Q: A lone aspartate sits among leucines and basic side chains at this site on the target, a rhodanese-like domain-containing protein.

The target sequence is MTDAVNHDAELDASGLNCPLPLLKAKMELNRLASGAVLKVIATDAGSQRDFRTFARLAGHVLLHEEADNGVYRYWLRKA

The starting nanobody is EVQLVESGGGLVKPGGSLRLSCAASGFTVDDRIMAWFRQAPGKEREFVSAILLFRYTQYADSVKGRFTISRDNAKNSLYLQMNSLRAEDTAVYYCAARRFTESLEIRAEDMDYWGQGTLVTVSS

Co-folded model of the target and the binder:
């Protein structure tokens, strides 16, 4: 499933604590065109709530998310 | 054109409360880091509070527990609820905005836009 999700850009925010993964993702999404997909990698468990909330409030689509041994991945399509 | 317009300043007695408002135009408030600064006569402009993204807020130690920053995206406005006011809170209060960066430090020199300020006087 996750390997089948294409993305246009990738952000490695591993090792960063909240809210830094979210701030960096916001900055990256601001550079992308509508419809582009950003993959984000994070290692802070708090990022799960942040990215779900961010997508809902900003109108982005959280296409897929993964959690594996403290590594979290998010695929966000820019509105 | 970007504008920030503060309101709600006035004269209040020590221990009182006041709510400041900042109406923004030319951008949406959730697409910027929004902050309040203040400047007392003869002093440098100092950080009061900021809201980065939805629930992530910062406060100067001198105001923690007494001031609450918030925003209303529907009204495109930023607020500062000031309780338990003291004489040392007397200042011109400024609304300010900057784009998102990787820095969590909120400094006056990094702000892109400023309001004109609203005077708060706390006096007996």
């Amino acid at each position: 499933m996750t390997d089948a999700v294409n993305h246009d850009a990738e952000l490695d925010a591993s090792g960063l604590n909240c809210p830094l993964p979210l701030l960096k993702a916001k900055m990256e999404l601001n550079r992308l065109a509508s419809g582009a997909v950003l993959k984000v990698i994070a290692t802070d468990a708090g990022s799960q709530r942040d990215f779900r909330t961010f997508a809902r409030l900003a109108g982005h689509v959280l296409l897929h998310e993964e959690a594996d041994n403290g590594v979290y991945r998010y695929w966000l399509r820019k509105a | 054109e970007v504008q920030l317009v503060e309101s709600g300043g006035g004269l209040v007695k020590p221990g009182g409360s006041l709510r400041l408002s900042c109406a923004a135009s030319g951008f949406t408030v959730d697409d910027r880091i929004m902050a309040w600064f203040r400047q007392a006569p003869g002093k440098e402009r100092e950080f009061v509070s900021a809201i980065l993204l939805f629930r992530y807020t910062q406060y100067a130690d001198s105001v923690k527990g007494r001031f609450t920053i918030s925003r209303d995206n529907a009204k495109n406005s930023l607020y500062l609820q000031m309780n338990s006011l003291r004489a040392e809170d007397t200042a011109v209060y400024y609304c300010a905005a900057r784009r998102f960066t990787e820095s969590l430090e909120i400094r006056a020199e990094d702000m892109d836009y400023w309001g004109q300020g609203t005077l708060v006087t706390v006096s007996s």

How are its mutants judged?

A: Every structure and outcome is computed, not measured, with each effect reflecting how a model rates the predicted interface. Each mutant is made from, and compared with, the baseline: the best design so far. Numbering runs sequentially along each chain, without an antibody scheme.

Q: What do the binder mutations Asp31Phe in CDR1 and Leu53Gly in CDR2 do together?

A: The mutant is far less likely to bind, by the model, which cannot place it reliably. The baseline's Asp31 forms a salt bridge with target Lys26, and its Leu53 rests against target Leu22 and Leu23. Either loss could be responsible.

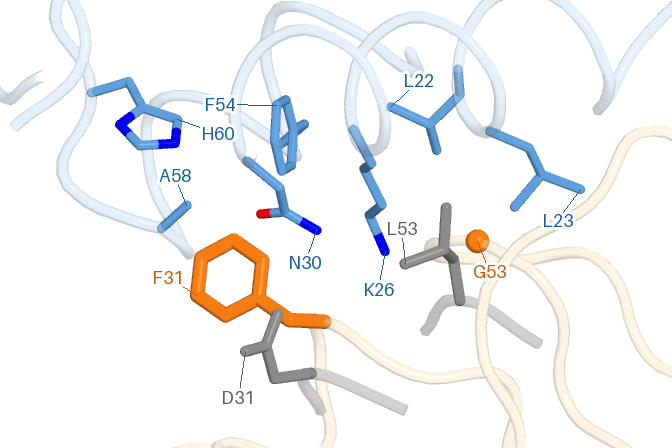
Asp31Phe and Leu53Gly near target Leu22, Leu23 and Lys26, with old side chains gray, new ones orange and target residues blue. In every panel, a dashed line is a polar contact in that particular model; a bond that most other predictions lack is treated as absent in the text.

Q: And Tyr56His, in CDR2?

A: The modelled interface deteriorates. Tyrosine touches target Cys18, Pro19 and Asp50, and hydrogen-bonds to that aspartate. Histidine keeps all but the Cys18 contact, suggesting that the larger ring's reach matters.

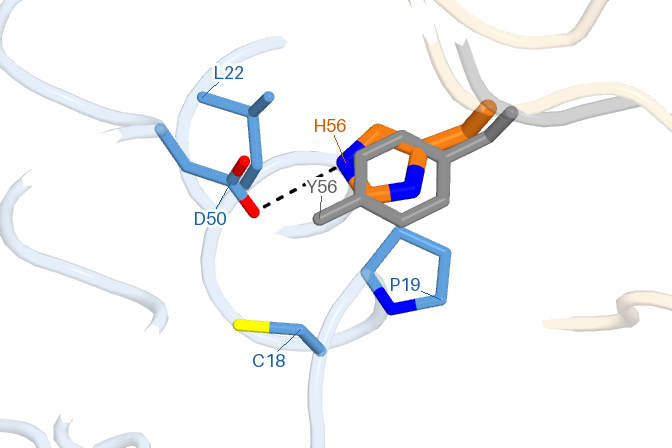
Tyr56His beside target Cys18, Pro19 and Asp50.

Q: What about Tyr56Arg?

A: Binding becomes far less likely, by the model, and no dependable pose emerges. Arginine could in principle pair with target Asp50, but charge apparently cannot replace a ring lying against the target's Cys18 and Pro19 loop.

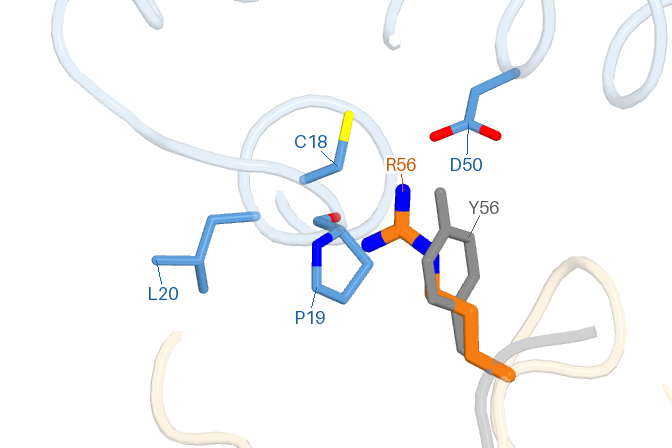
Tyr56Arg, overlaid on the baseline pose, near target Pro19 and Asp50.

Q: Next door, what does Arg55Asp do?

A: It worsens the modelled interface. Arginine makes a salt bridge with target Asp50 and lies against target Arg49, despite their like charges. Aspartate holds no lasting contact, and Asp50 may repel it.

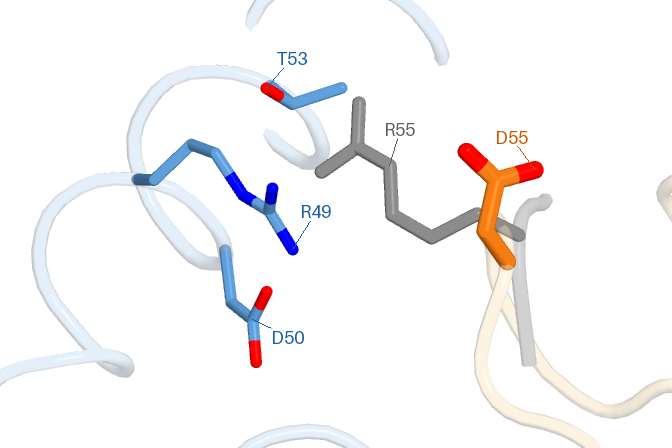
Arg55Asp with target Arg49, Asp50 and Thr53.

Q: In CDR3, how do Glu102Lys and Leu104Tyr fare?

A: The modelled interface deteriorates sharply, leaving the binder's placement uncertain. In the baseline, Glu102 pairs with target Lys24, and Leu104 touches target Pro19 and Leu20. Lysine facing lysine may repel and tyrosine may crowd, but the effects cannot be separated.

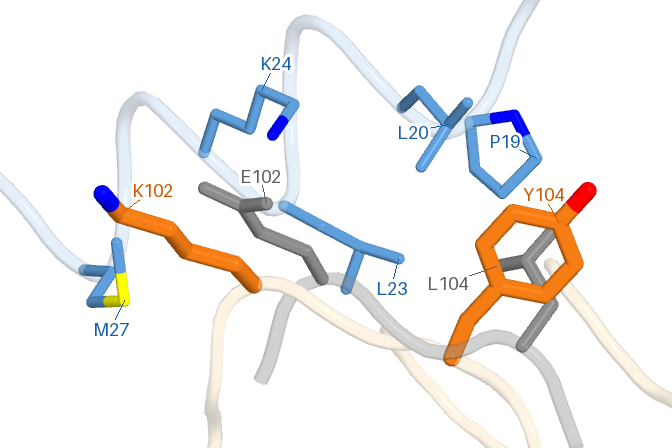
Glu102Lys and Leu104Tyr near target Pro19, Leu20 and Lys24.

Q: What of Tyr56Ile, Phe100Leu and Thr101Glu combined?

A: By the model, this mutant is much less likely to bind and has no trustworthy pose. It gives up the Tyr56 ring and the Phe100 ring, which lies against target Leu23 and Lys26, while Thr101 only grazes the target. The lost rings are plausible causes.

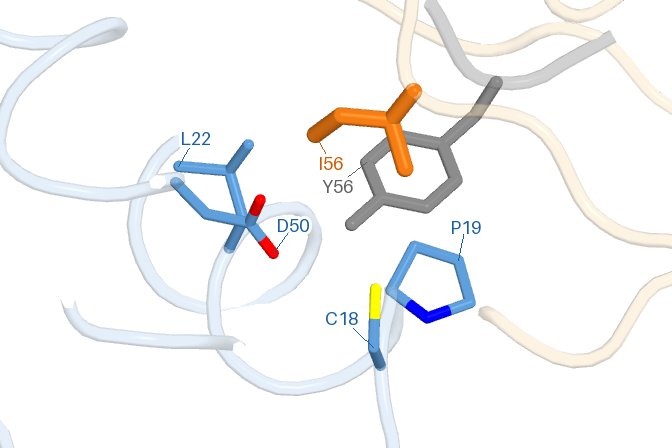
Tyr56Ile near target Cys18, Pro19 and Asp50.

Q: What happens with Leu53Ile?

A: The modelled interface improves, and this becomes the baseline. Isoleucine keeps the contacts with target Leu22 and Leu23 and here also reaches Lys26. Branching nearer the backbone may fit this hydrophobic helix face better.

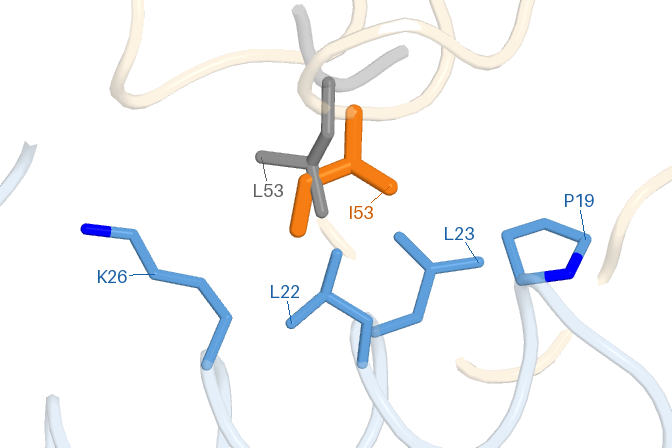
Leu53Ile beside target Leu22, Leu23 and Lys26.

Q: And Phe100Tyr?

A: The model makes binding far less likely and finds no convincing pose. Phenylalanine sits against target Leu23, Lys26 and Met27, where an added hydroxyl may lack room or a polar partner.

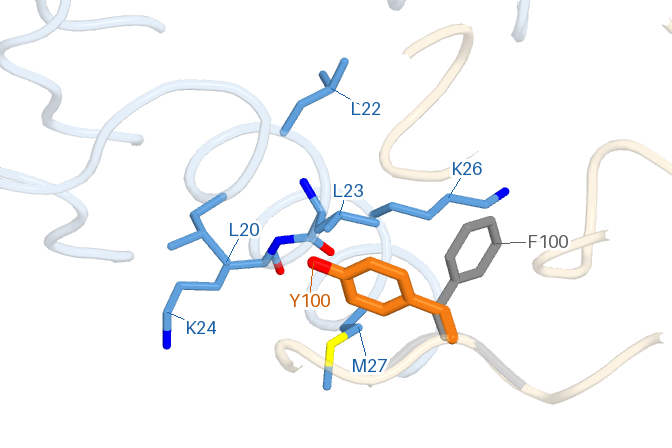
Phe100Tyr, overlaid on the baseline pose, near target Leu23, Lys26 and Met27.

Q: How about Leu52Ile, Phe54Leu and Glu102Asp together?

A: The mutant is more likely to bind, by the model, and all three carry forward. Ile52 settles against target Leu23, which leucine only brushed. Binder Leu54 keeps target Leu22 and Thr53, trading Leu57 for Asp50 and the target's own Phe54. Asp102 retains the salt bridge to target Lys24, and binder Ile53 gains target Pro19. CDR2 may nest more closely, though no single mutation can take the credit.

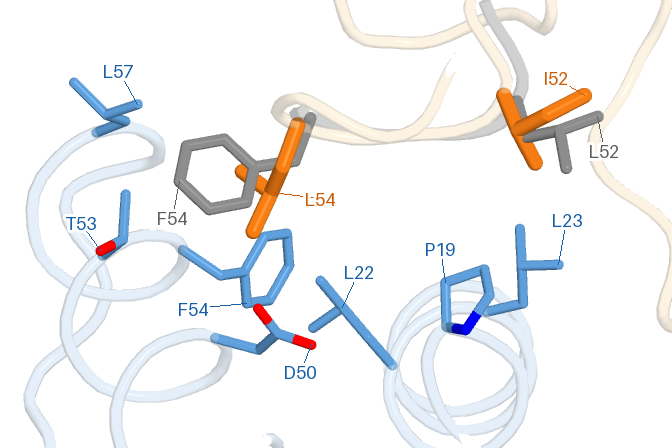
Phe54Leu and Leu52Ile with target Leu22, Leu23, Thr53 and Phe54.

Q: What does Thr101Lys do in CDR3?

A: The modelled interface rates about the same, so threonine stays. Either side chain merely skims target Leu23 and Met27. Elsewhere, Asp102 gains target Met27 while Ile53 loses target Lys26.

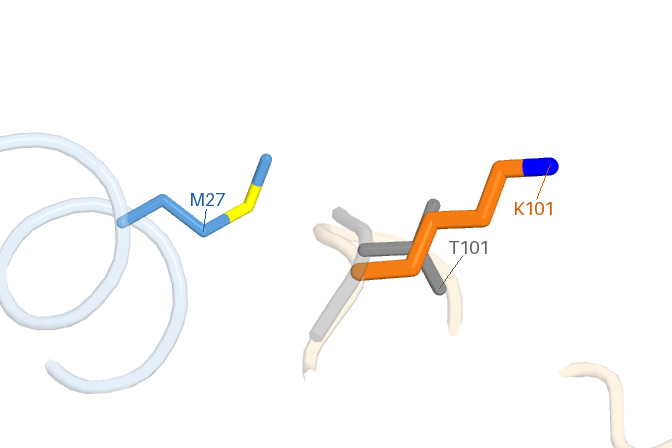
Thr101Lys near target Met27.

Q: And Ile53Glu with Arg55Gly and Phe100Pro?

A: Predicted binding is far less likely, with no settled pose. These mutations put a charge where isoleucine meets target Leu22 and Leu23, remove the salt bridge to target Asp50, and strip the ring from CDR3. Any of them could contribute.

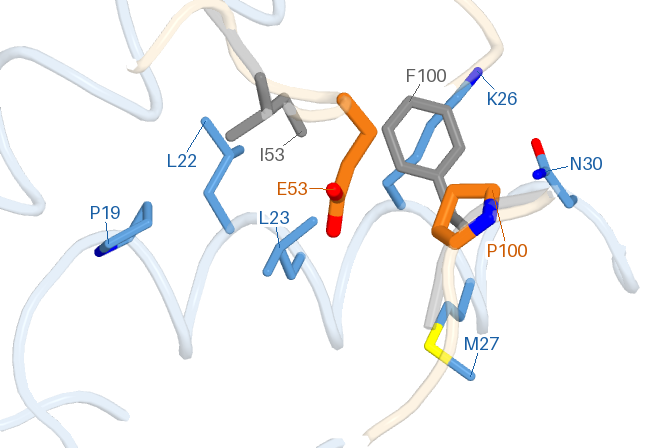
Ile53Glu and Phe100Pro, overlaid on the baseline pose, near target Leu22, Leu23 and Lys26.

Q: What comes of Asp31Gln with Arg55Tyr?

A: The pair improves the modelled interface and joins the baseline. Gln31 replaces the salt bridge to target Lys26 with a hydrogen bond. Tyr55 lies against target Arg49, Asp50 and Thr53, hydrogen-bonding to Arg49 and to both side chain and backbone of Asp50. Engaging Asp50 without a positive charge beside Arg49 may help, but neither mutation is isolated.

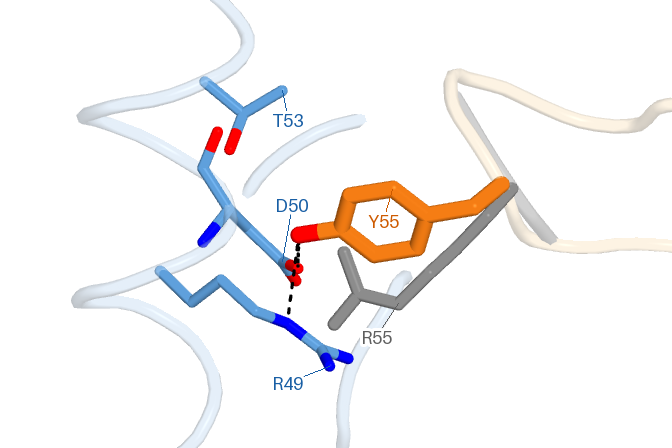
Arg55Tyr beside target Arg49, Asp50 and Thr53.

Q: What if Asp102Glu restores the glutamate?

A: The mutant is about as likely to bind, by the model, and aspartate stays. Both acids pair with target Lys24, and glutamate also touches Met27. Length seems to matter little here.

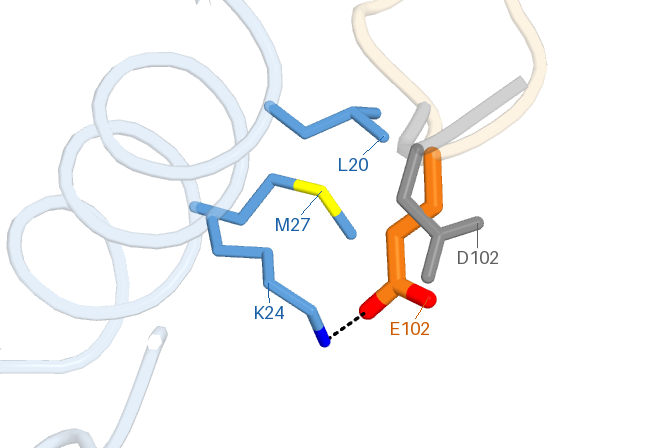
Asp102Glu with target Lys24 and Met27.

Q: How do Tyr55Asn and Tyr56Glu fare?

A: The modelled interface deteriorates greatly, and the binder has no reliable position. Both rings around target Asp50 are gone, and glutamate probably brings a repelling charge near it.

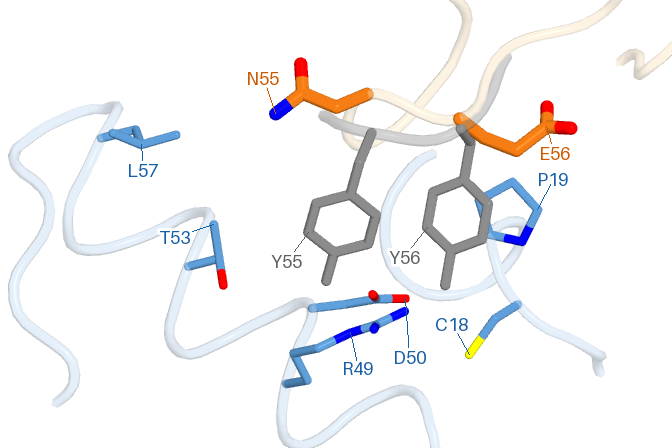
Tyr55Asn and Tyr56Glu, overlaid on the baseline pose, near target Pro19, Arg49 and Asp50.

Q: And Leu104Ala?

A: Binding is more likely, by the model, so alanine enters the baseline. Leucine rests on target Pro19 and Leu20, whereas alanine scarcely reaches Leu20 and Leu23. The contacts do not explain the gain.

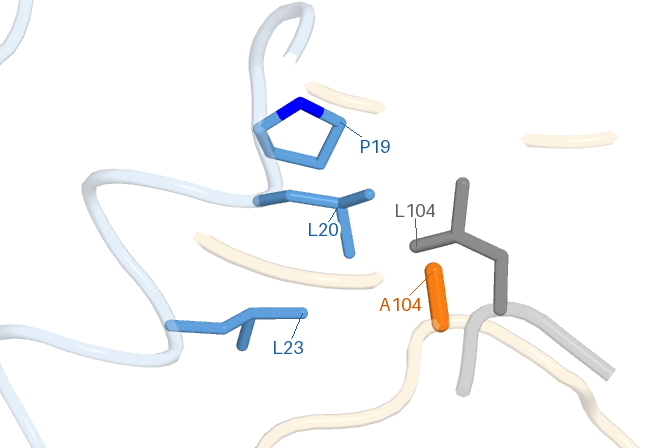
Leu104Ala near target Pro19, Leu20 and Leu23.

Q: What does Tyr56Asn do?

A: It makes the modelled interface far worse. Asparagine touches only target Pro19, losing Cys18 and Asp50. Binder Ile53 also loses Pro19, and Tyr55 loses its packing and side-chain hydrogen bond with Asp50. Tyr56 thus appears to support its neighbours too.

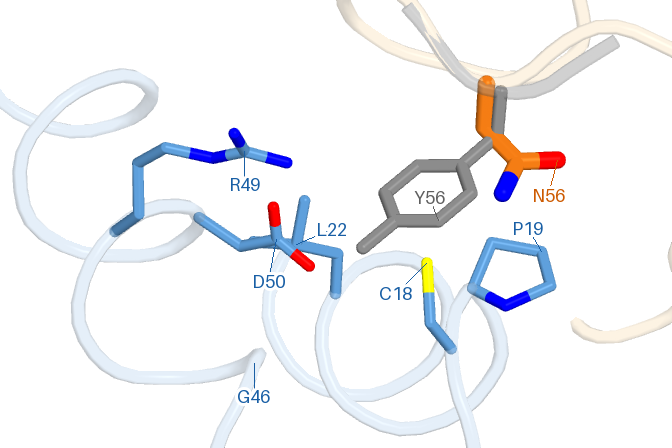
Tyr56Asn with target Cys18, Pro19 and Asp50.

Q: What about Tyr55Phe?

A: By the model, the mutant is less likely to bind. In this baseline, tyrosine contacts target Thr53 and hydrogen-bonds to Asp50, while phenylalanine touches only Arg49. The hydroxyl probably anchors the ring.

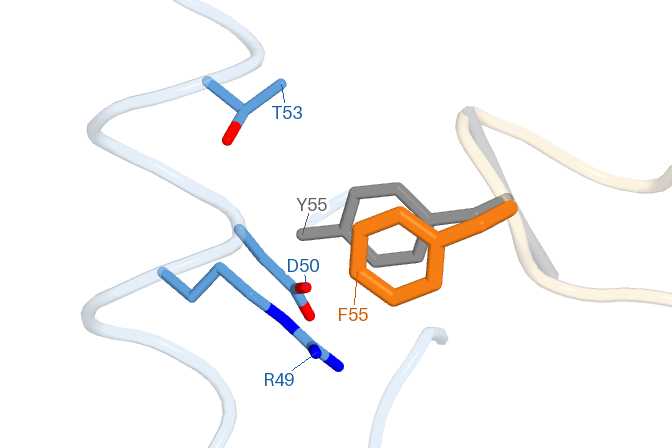
Tyr55Phe beside target Arg49, Asp50 and Thr53.

Q: What if Ile53Leu brings back the leucine?

A: The modelled interface deteriorates. Leucine keeps target Leu22 and Leu23 but exchanges Pro19 for Lys26, and binder Phe100 loses target Leu23. Isoleucine is again preferred, apparently for its shape rather than for any contact with Lys26.

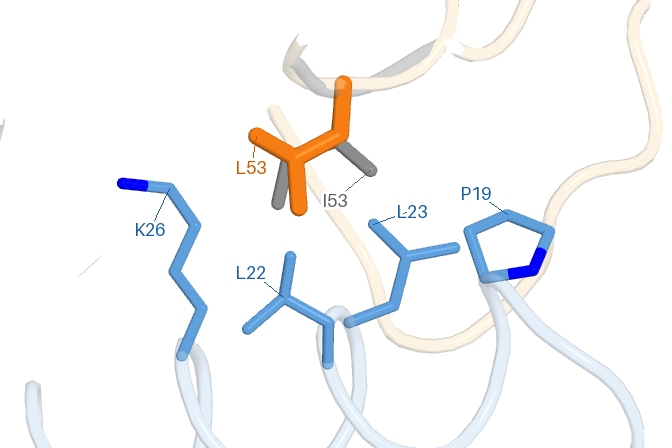
Ile53Leu with target Pro19, Leu22, Leu23 and Lys26.

Q: And Leu54Val?

A: Predicted binding becomes less likely. Valine keeps target Leu22, Thr53 and Phe54 but misses Asp50. Binder Ile53 shifts from target Pro19 to Lys26, and Tyr56 gains target Leu22. The shorter side chain may underfill its space and reseat the loop.

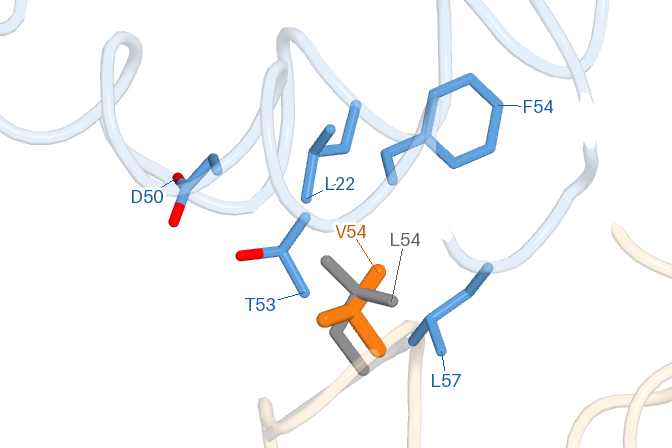
Leu54Val near target Leu22, Asp50, Thr53 and Phe54.

Q: Which design ranks best overall?

A: The one carrying Asp31Gln, Leu52Ile, Leu53Ile, Phe54Leu, Arg55Tyr, Glu102Asp and Leu104Ala. By the model, it is far more likely to bind than the start, and its interface is confidently predicted.

Its sequence is EVQLVESGGGLVKPGGSLRLSCAASGFTVDQRIMAWFRQAPGKEREFVSAIIILYYTQYADSVKGRFTISRDNAKNSLYLQMNSLRAEDTAVYYCAARRFTDSAEIRAEDMDYWGQGTLVTVSS

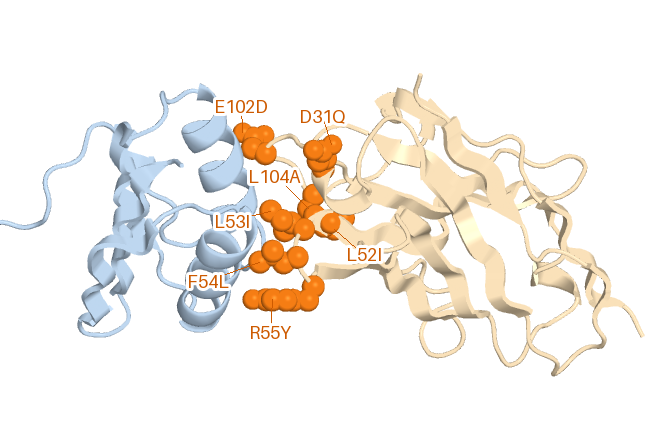
The whole complex, with the target pale blue, the binder pale orange and side chains that differ from the start as orange spheres.

Q: What does this target want from a binder?

A: The predictions favor an interface carried mainly by CDR2. Binder Ile52, Ile53 and Leu54 supply aliphatic side chains for the hydrophobic surface around target Pro19, Leu22, Leu23 and Phe54. Tyrosines at binder positions 55 and 56 combine ring packing with hydrogen bonds to target Asp50. In CDR3, the predictions favor phenylalanine at 100 against target Leu23 and Lys26, either acid at 102 facing target Lys24, and alanine over leucine at 104.

They disfavor every tested replacement of binder Tyr56, aspartate or phenylalanine at 55, valine at 54 and a hydroxyl on the ring at 100. Glycine or glutamate at 53 and lysine at 102 also look worth avoiding, though that evidence comes only from combined mutations.